The target is a RanBP2-type domain-containing protein from Marinagarivorans.

Target sequence: MKLVYSHQNAILVENAKSLLLSEGIDVQLRNEHLAAGAGDLAPMDCWLELWVVNEKDFERADGLIQALTSEEKLEDWVCPNCREKNYPSFKLCWNCQHKVA

Starting binder: SVEKILRMLRGKSPKEVLYIFDIIIRNIPKKLAREYINELKKFGKETGMEKVATPIIESLREVLQ

Modelled complex:
């Protein structure tokens, strides 16, 4: 098995898992349990890991993950109707649903 | 599995949900976007977070265009 993605936010790791499974790539999550030596409910340094089971699939999986996680510098915007800040991926204001073009 | 992701978002604040989806939408493939739209409709109704789900759904619909 070969590591292809890791993130401290488990939801982002689950999103990446969903992508790879949808492409027919077998994967496993690791570090799903908390470190027992740190005590109960202590998820310190517990980064979920996404591993490709069949190493022949690694290069394809890595390319998909690179495309999924590529970053662009985008700026938050302020709604002209209610003045709330919105993340750049959204076209409707989360607070008042004002649509920006 | 998209259903599991939305179960993991239950009990999160609106701002946490929006933060996660800003990241998810950015480079999401169309196949996953369709799945998220279907599950977000259920999520919004079940949690009462339609106000938060609506801008996410609209952004995902634009990915499909």

Every structure and every change in binding described here is a computer prediction, and none is a lab measurement.

Q: The first trial is N27Q. The claim is that it would impair the binder's recognition of the target. True?

A: True, recognition is predicted to suffer. The binder's Asn27 sits in a loop and hydrogen-bonds to the target backbone at Leu68 and Ser70. Glutamine keeps the Leu68 bond but drops the one to Ser70, and nearby the binder's Ile25 loses touch with target Ser89 and Phe90. The same amide on a longer arm may fit this spot less well. The starting design remains the incumbent, the best so far and the base for the next mutation.

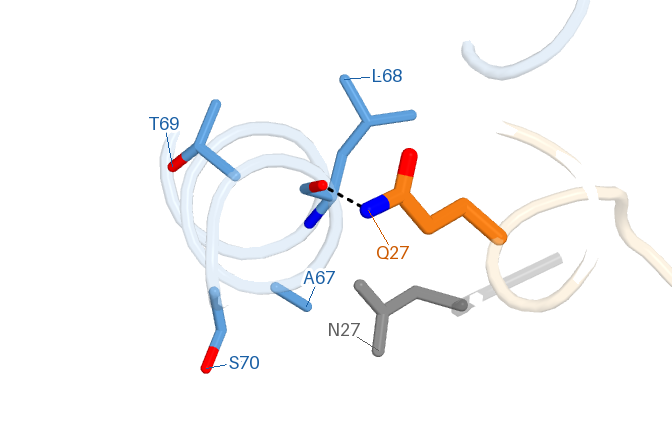
N27Q beside target Ala67, Leu68, Thr69 and Ser70, with the old side chain gray, the new one orange and target residues blue. Dashes in these pictures mark polar contacts in a single prediction; the text follows the consensus of the predictions, so the two can differ.

Q: Is D22N expected to increase the binder's affinity for the target?

A: No, little change is expected, so the incumbent stays. Asp22, on binder helix 2, lies along the target's loop from Tyr87 to Phe90 and hydrogen-bonds to Ser89. Asparagine loses contact with Pro88 but preserves those bonds, which suggests that the negative charge is dispensable.

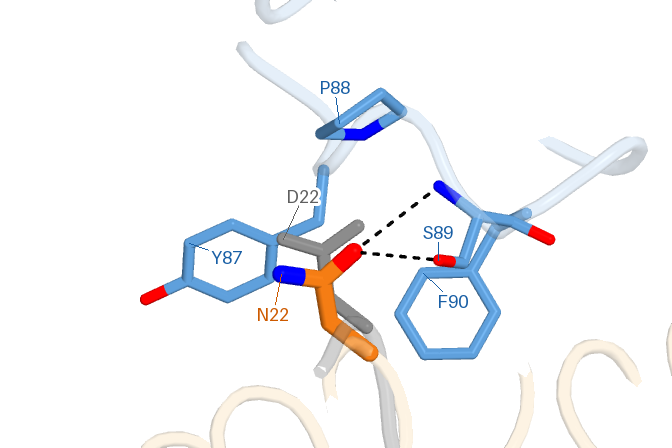
D22N with target Tyr87, Pro88, Ser89 and Phe90.

Q: If we make K51Q, do we lose affinity?

A: No, predicted affinity is kept. Lys51, on binder helix 4, rests against target Asn95 and hydrogen-bonds to its side chain and backbone. Glutamine retains only the backbone bond, so the other contacts appear to add little. With no gain, the mutation is set aside.

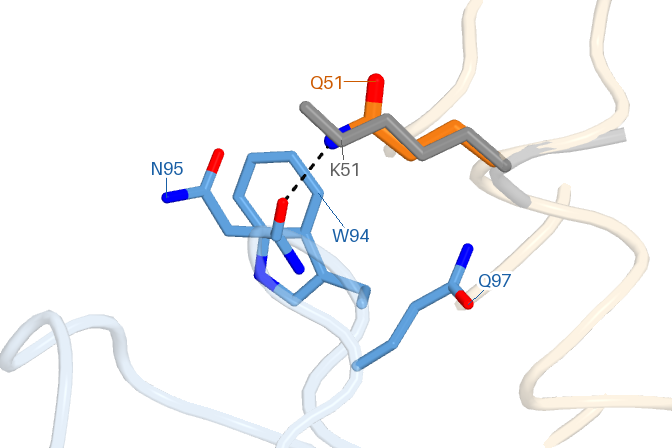
K51Q with target Trp94, Asn95 and Gln97.

Q: If M8P+I24E were adopted, would it be worth keeping for binding?

A: No, predicted binding declines sharply, and the pair is dropped. In the incumbent, Met8 on helix 1 nestles against target Ala10, Ile11 and Glu14, while Ile24 on helix 2 meets target Asn15. The variant cannot be placed reliably on the target, so its contacts are unknown. Proline tends to break helices, and glutamate puts a charge where a greasy side chain was. Either or both could be responsible.

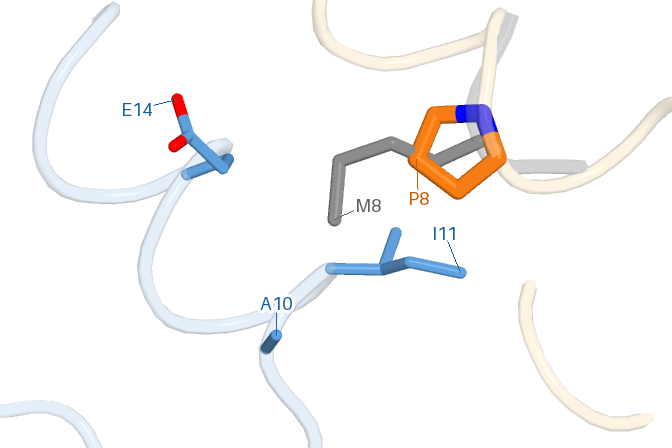
M8P with target Ala10, Ile11 and Glu14, the variant overlaid on the incumbent's pose.

Q: Would K4R+K51T bind the target any differently from the incumbent?

A: No, essentially no differently in the prediction, and neither mutation is kept. On binder helix 1, arginine preserves the salt bridge from Lys4 to target Glu14. The binder's Thr51 lets go of target Asn95 and only grazes Trp94 and Gln97, another hint that the Asn95 contact is optional.

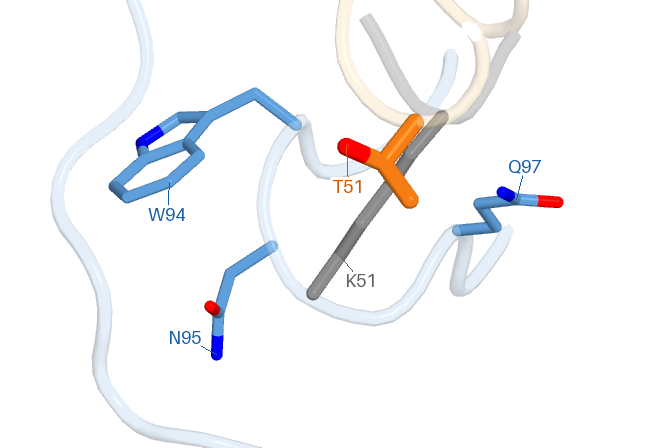
K51T with target Trp94, Asn95 and Gln97.

Q: P29N would impair recognition of the target. True?

A: Not true; recognition is predicted to improve. The binder's loop residue Pro29 only brushes target Leu19 and Leu68. Asparagine, whose amide can both donate and accept hydrogen bonds, engages Ser22 and Glu23 on a target helix. Meanwhile the binder's Asn27 trades its bonds to the target backbone at Leu68 and Ser70 for one at Leu64. Reaching polar partners that proline could not is a plausible source of the gain, and P29N joins the incumbent.

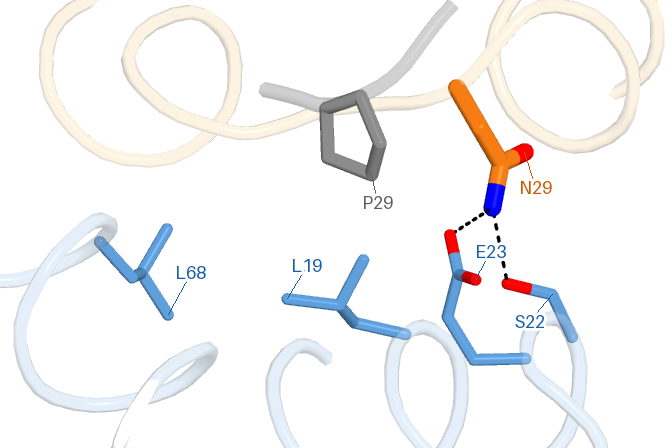
P29N with target Leu19, Ser22, Glu23 and Leu68.

Q: Is K4R, this time alone, expected to increase affinity?

A: No, affinity is expected to stay about level, and Lys4 remains. The binder's Arg4 again forms the salt bridge to target Glu14, though without lysine's close packing. Either positive side chain seems to serve.

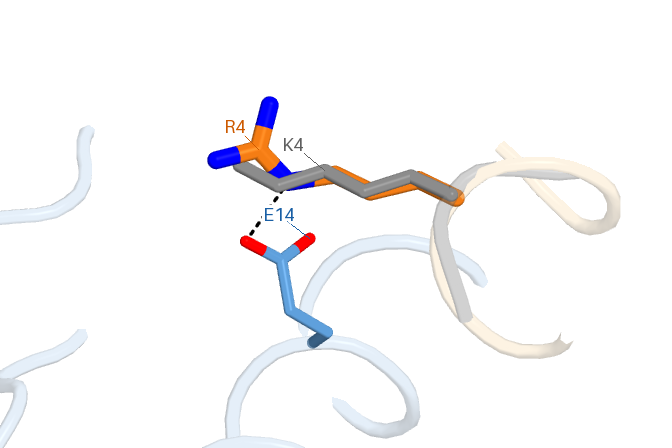
K4R with target Glu14.

Q: If we make I56W, do we lose affinity?

A: Yes, predicted affinity falls. Ile56, on binder helix 4, leans against target Phe90, whereas tryptophan finds no lasting contact with the target. The binder's Asp22 also loses its packing against target Ser89 and Phe90, and a new salt bridge from binder Glu62 to target Lys99 does not rescue the variant. The large ring probably fits poorly and unsettles its surroundings. Ile56 stays.

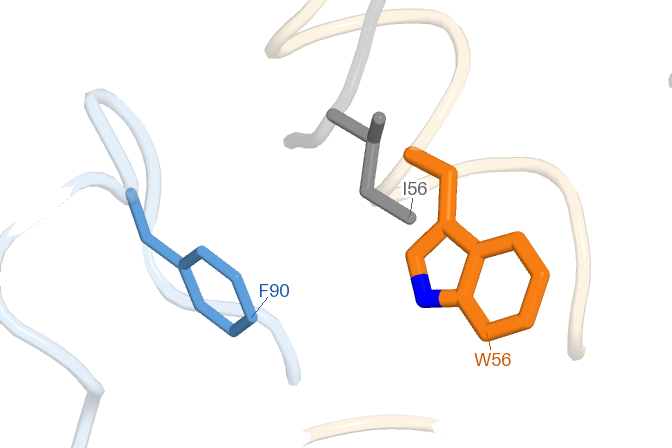
I56W with target Phe90.

Q: Would N27L be worth keeping for binding purposes?

A: Not especially; computed binding barely changes, so Asn27 stays. In this binder loop, leucine gives up the hydrogen bond to the backbone of target Leu64 and settles among target Tyr5, Ala16, Leu19, Ile65 and Leu68, while its own backbone bonds to target Asn15. Hydrophobic packing may roughly repay the lost polar bond, a compensation that glutamine did not find in the starting design.

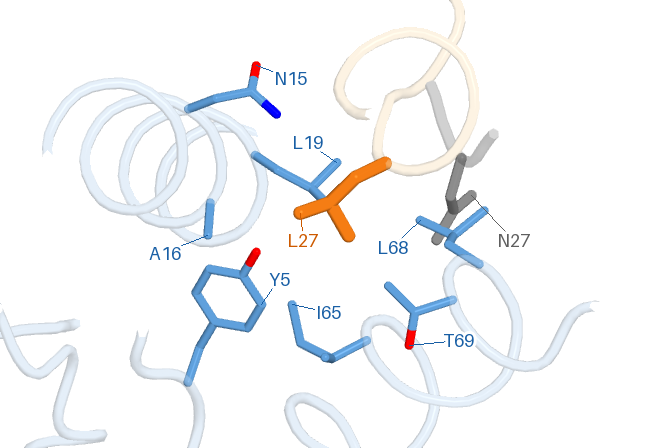
N27L with target Tyr5, Asn15, Ala16, Leu19, Ile65, Leu68 and Thr69.

Q: Would Y36H+E58Q leave the binder holding the target any differently?

A: No, modelled binding is much the same, and the incumbent stands. On binder helix 3, histidine loses the hydrogen bond that Tyr36 makes to target Asn15. On helix 4, Gln58 touches target Leu92 just as Glu58 does. Neither that bond nor that charge looks essential, although opposing effects could be cancelling.

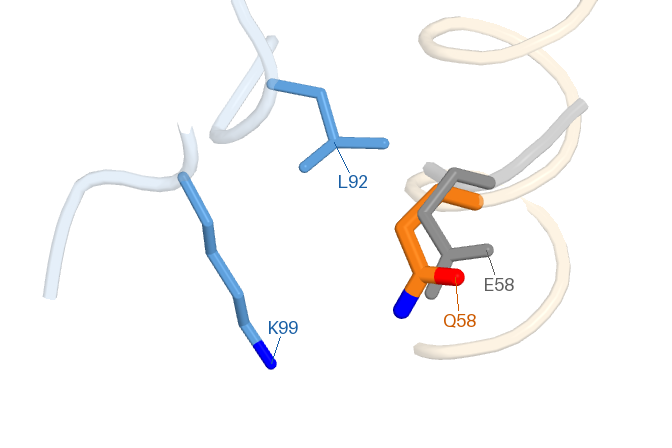
E58Q with target Leu92 and Lys99.

Q: S59E would weaken recognition of the target. True?

A: Not true; the prediction is for better recognition. Ser59, on binder helix 4, hydrogen-bonds to the backbone of target Ser89. The longer glutamate instead lies against target Phe90, bonds to the backbone of Lys91 and forms a salt bridge with that lysine. Its reach and negative charge both appear to suit this loop. S59E is carried forward alongside P29N.

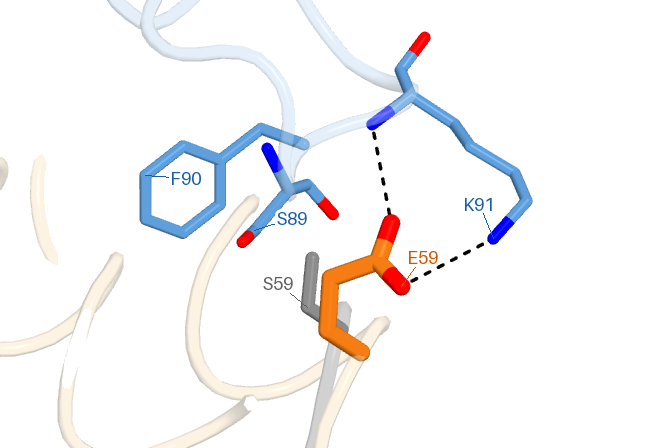
S59E with target Ser89, Phe90 and Lys91.

Q: Should we expect I20T to raise affinity?

A: No, a decrease is expected, and the mutation is discarded. Ile20, on binder helix 2, sits against target Ile11 and Leu12. The smaller, more polar threonine only skims Ile11, and binder helix 3 loses contacts with target Asn15 and Ser18. The likely lesson is that this hydrophobic patch needs a hydrophobic partner large enough to cover it.

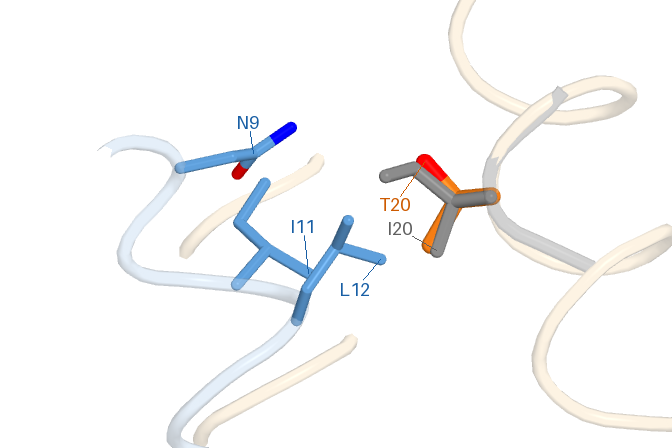
I20T with target Asn9, Ile11 and Leu12.

Q: If we make I24V+P55V, do we lose affinity?

A: No, we are predicted to gain it. On binder helix 2, Val24 keeps isoleucine's contact with target Asn15. On helix 4, Pro55 touches target Leu92 and Trp94, and valine extends that to Phe90 and Gln97. The binder's Glu59 also gains a hydrogen bond to the backbone of target Leu92. Broader packing and the removal of a proline from a helix are tempting explanations, but neither mutation is tested alone, so the credit belongs to the pair. Both enter the incumbent.

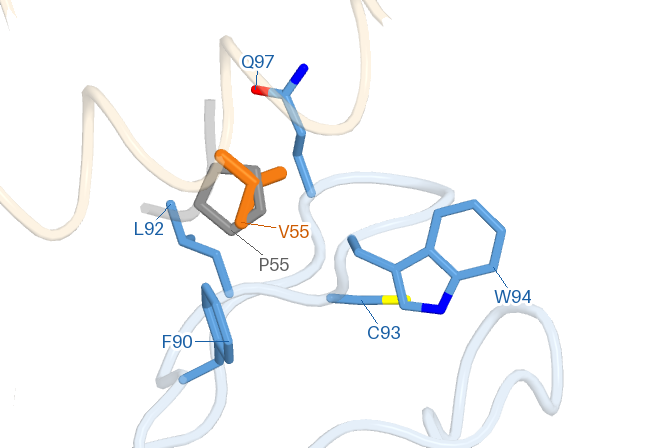
P55V with target Phe90, Leu92, Cys93, Trp94 and Gln97.

Q: If L9A were adopted, would it earn its place?

A: No, computed binding declines, so Leu9 is retained. From binder helix 1, leucine reaches target Ile11, while alanine makes no consistent contact. The binder's Ile20 also slips off target Leu12, and its Val24 off target Asn15. As with I20T, trimming a side chain over this patch seems to loosen the fit.

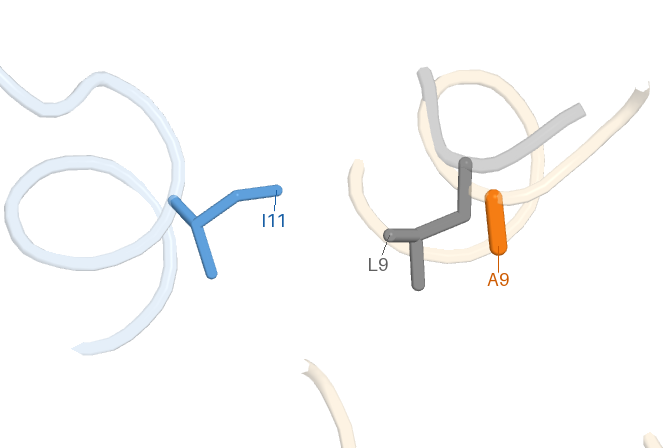
L9A with target Ile11.

Q: Would R26E bind any differently from the incumbent?

A: Yes, far more weakly by prediction, and Arg26 stays. On binder helix 2, arginine lies against target Leu68. Glutamate turns to target Ser89 and gains a hydrogen bond there, but the binder's Ile23, Ile25 and Asn27 lose contacts with target Leu68, Ser89 and Leu19, respectively. The shorter, oppositely charged side chain may disturb this whole neighborhood, though the contacts do not fully explain so large a drop.

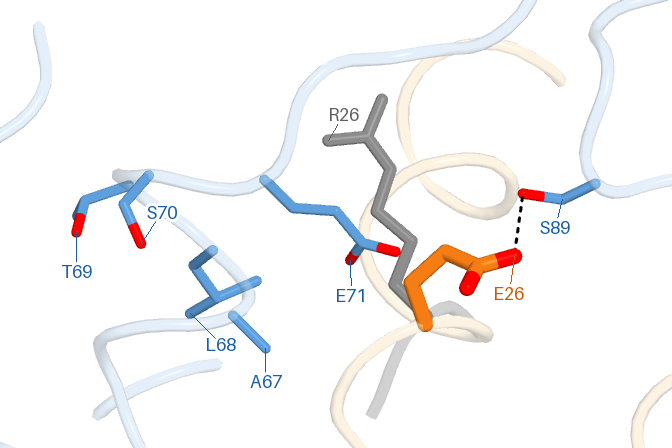
R26E with target Ala67, Leu68, Thr69, Ser70, Glu71 and Ser89.

Q: T54L would impair recognition of the target. True?

A: Not true; predicted recognition holds steady. Thr54, on binder helix 4, hardly reaches target Gln97. Leucine makes fuller contact, while the binder's Glu59 loses its bond to the backbone of target Leu92. Extra packing against a polar loop residue apparently brings no net benefit, and the mutation is not kept.

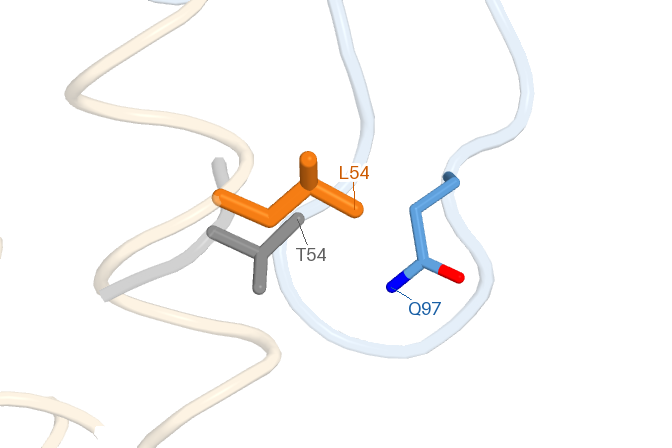
T54L with target Gln97.

The best design overall carries I24V+P29N+P55V+S59E. It is predicted to bind far better than the starting binder, and its interface is modelled with confidence.

Final binder: SVEKILRMLRGKSPKEVLYIFDIVIRNINKKLAREYINELKKFGKETGMEKVATVIIEELREVLQ

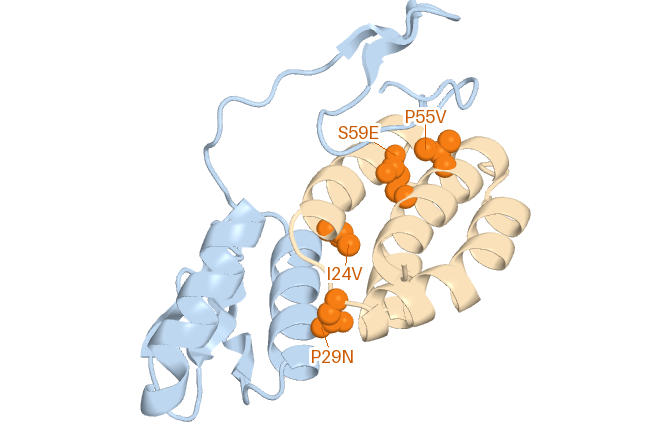
The whole final complex, with the target pale blue, the binder pale orange and the side chains changed by I24V+P29N+P55V+S59E as orange spheres.

So what does this target want from a binder? On its helical face, the predictions favor sizeable hydrophobic side chains over Ile11 and Leu12, supplied by the binder's Met8, Leu9, Ile20 and Ile23. Around that patch they favor polar partners: binder Asn29 for target Ser22 and Glu23, with either lysine or arginine at binder position 4 for target Glu14. Beside target Leu68, they strongly prefer arginine to glutamate at binder position 26, and accept asparagine or leucine at 27.

Along the target's loop from Tyr87 to Gln97, the predictions favor aliphatic side chains around Phe90, Leu92 and Trp94. These come from the binder's Leu18, Ile56 and Val55, the last tested only together with Val24. Binder position 22 can be aspartate or asparagine to hydrogen-bond with target Ser89, and position 59 does better with a glutamate that reaches target Lys91. Binder positions 36, 51, 54 and 58 tolerate the substitutions tried.

The predictions argue against shrinking the binder's Leu9 or Ile20, and against tryptophan at 56, glutamine at 27, and above all glutamate at 26 or proline at 8 combined with glutamate at 24. A new contact does not guarantee better predicted binding, so it is worth checking what the neighboring residues give up in exchange.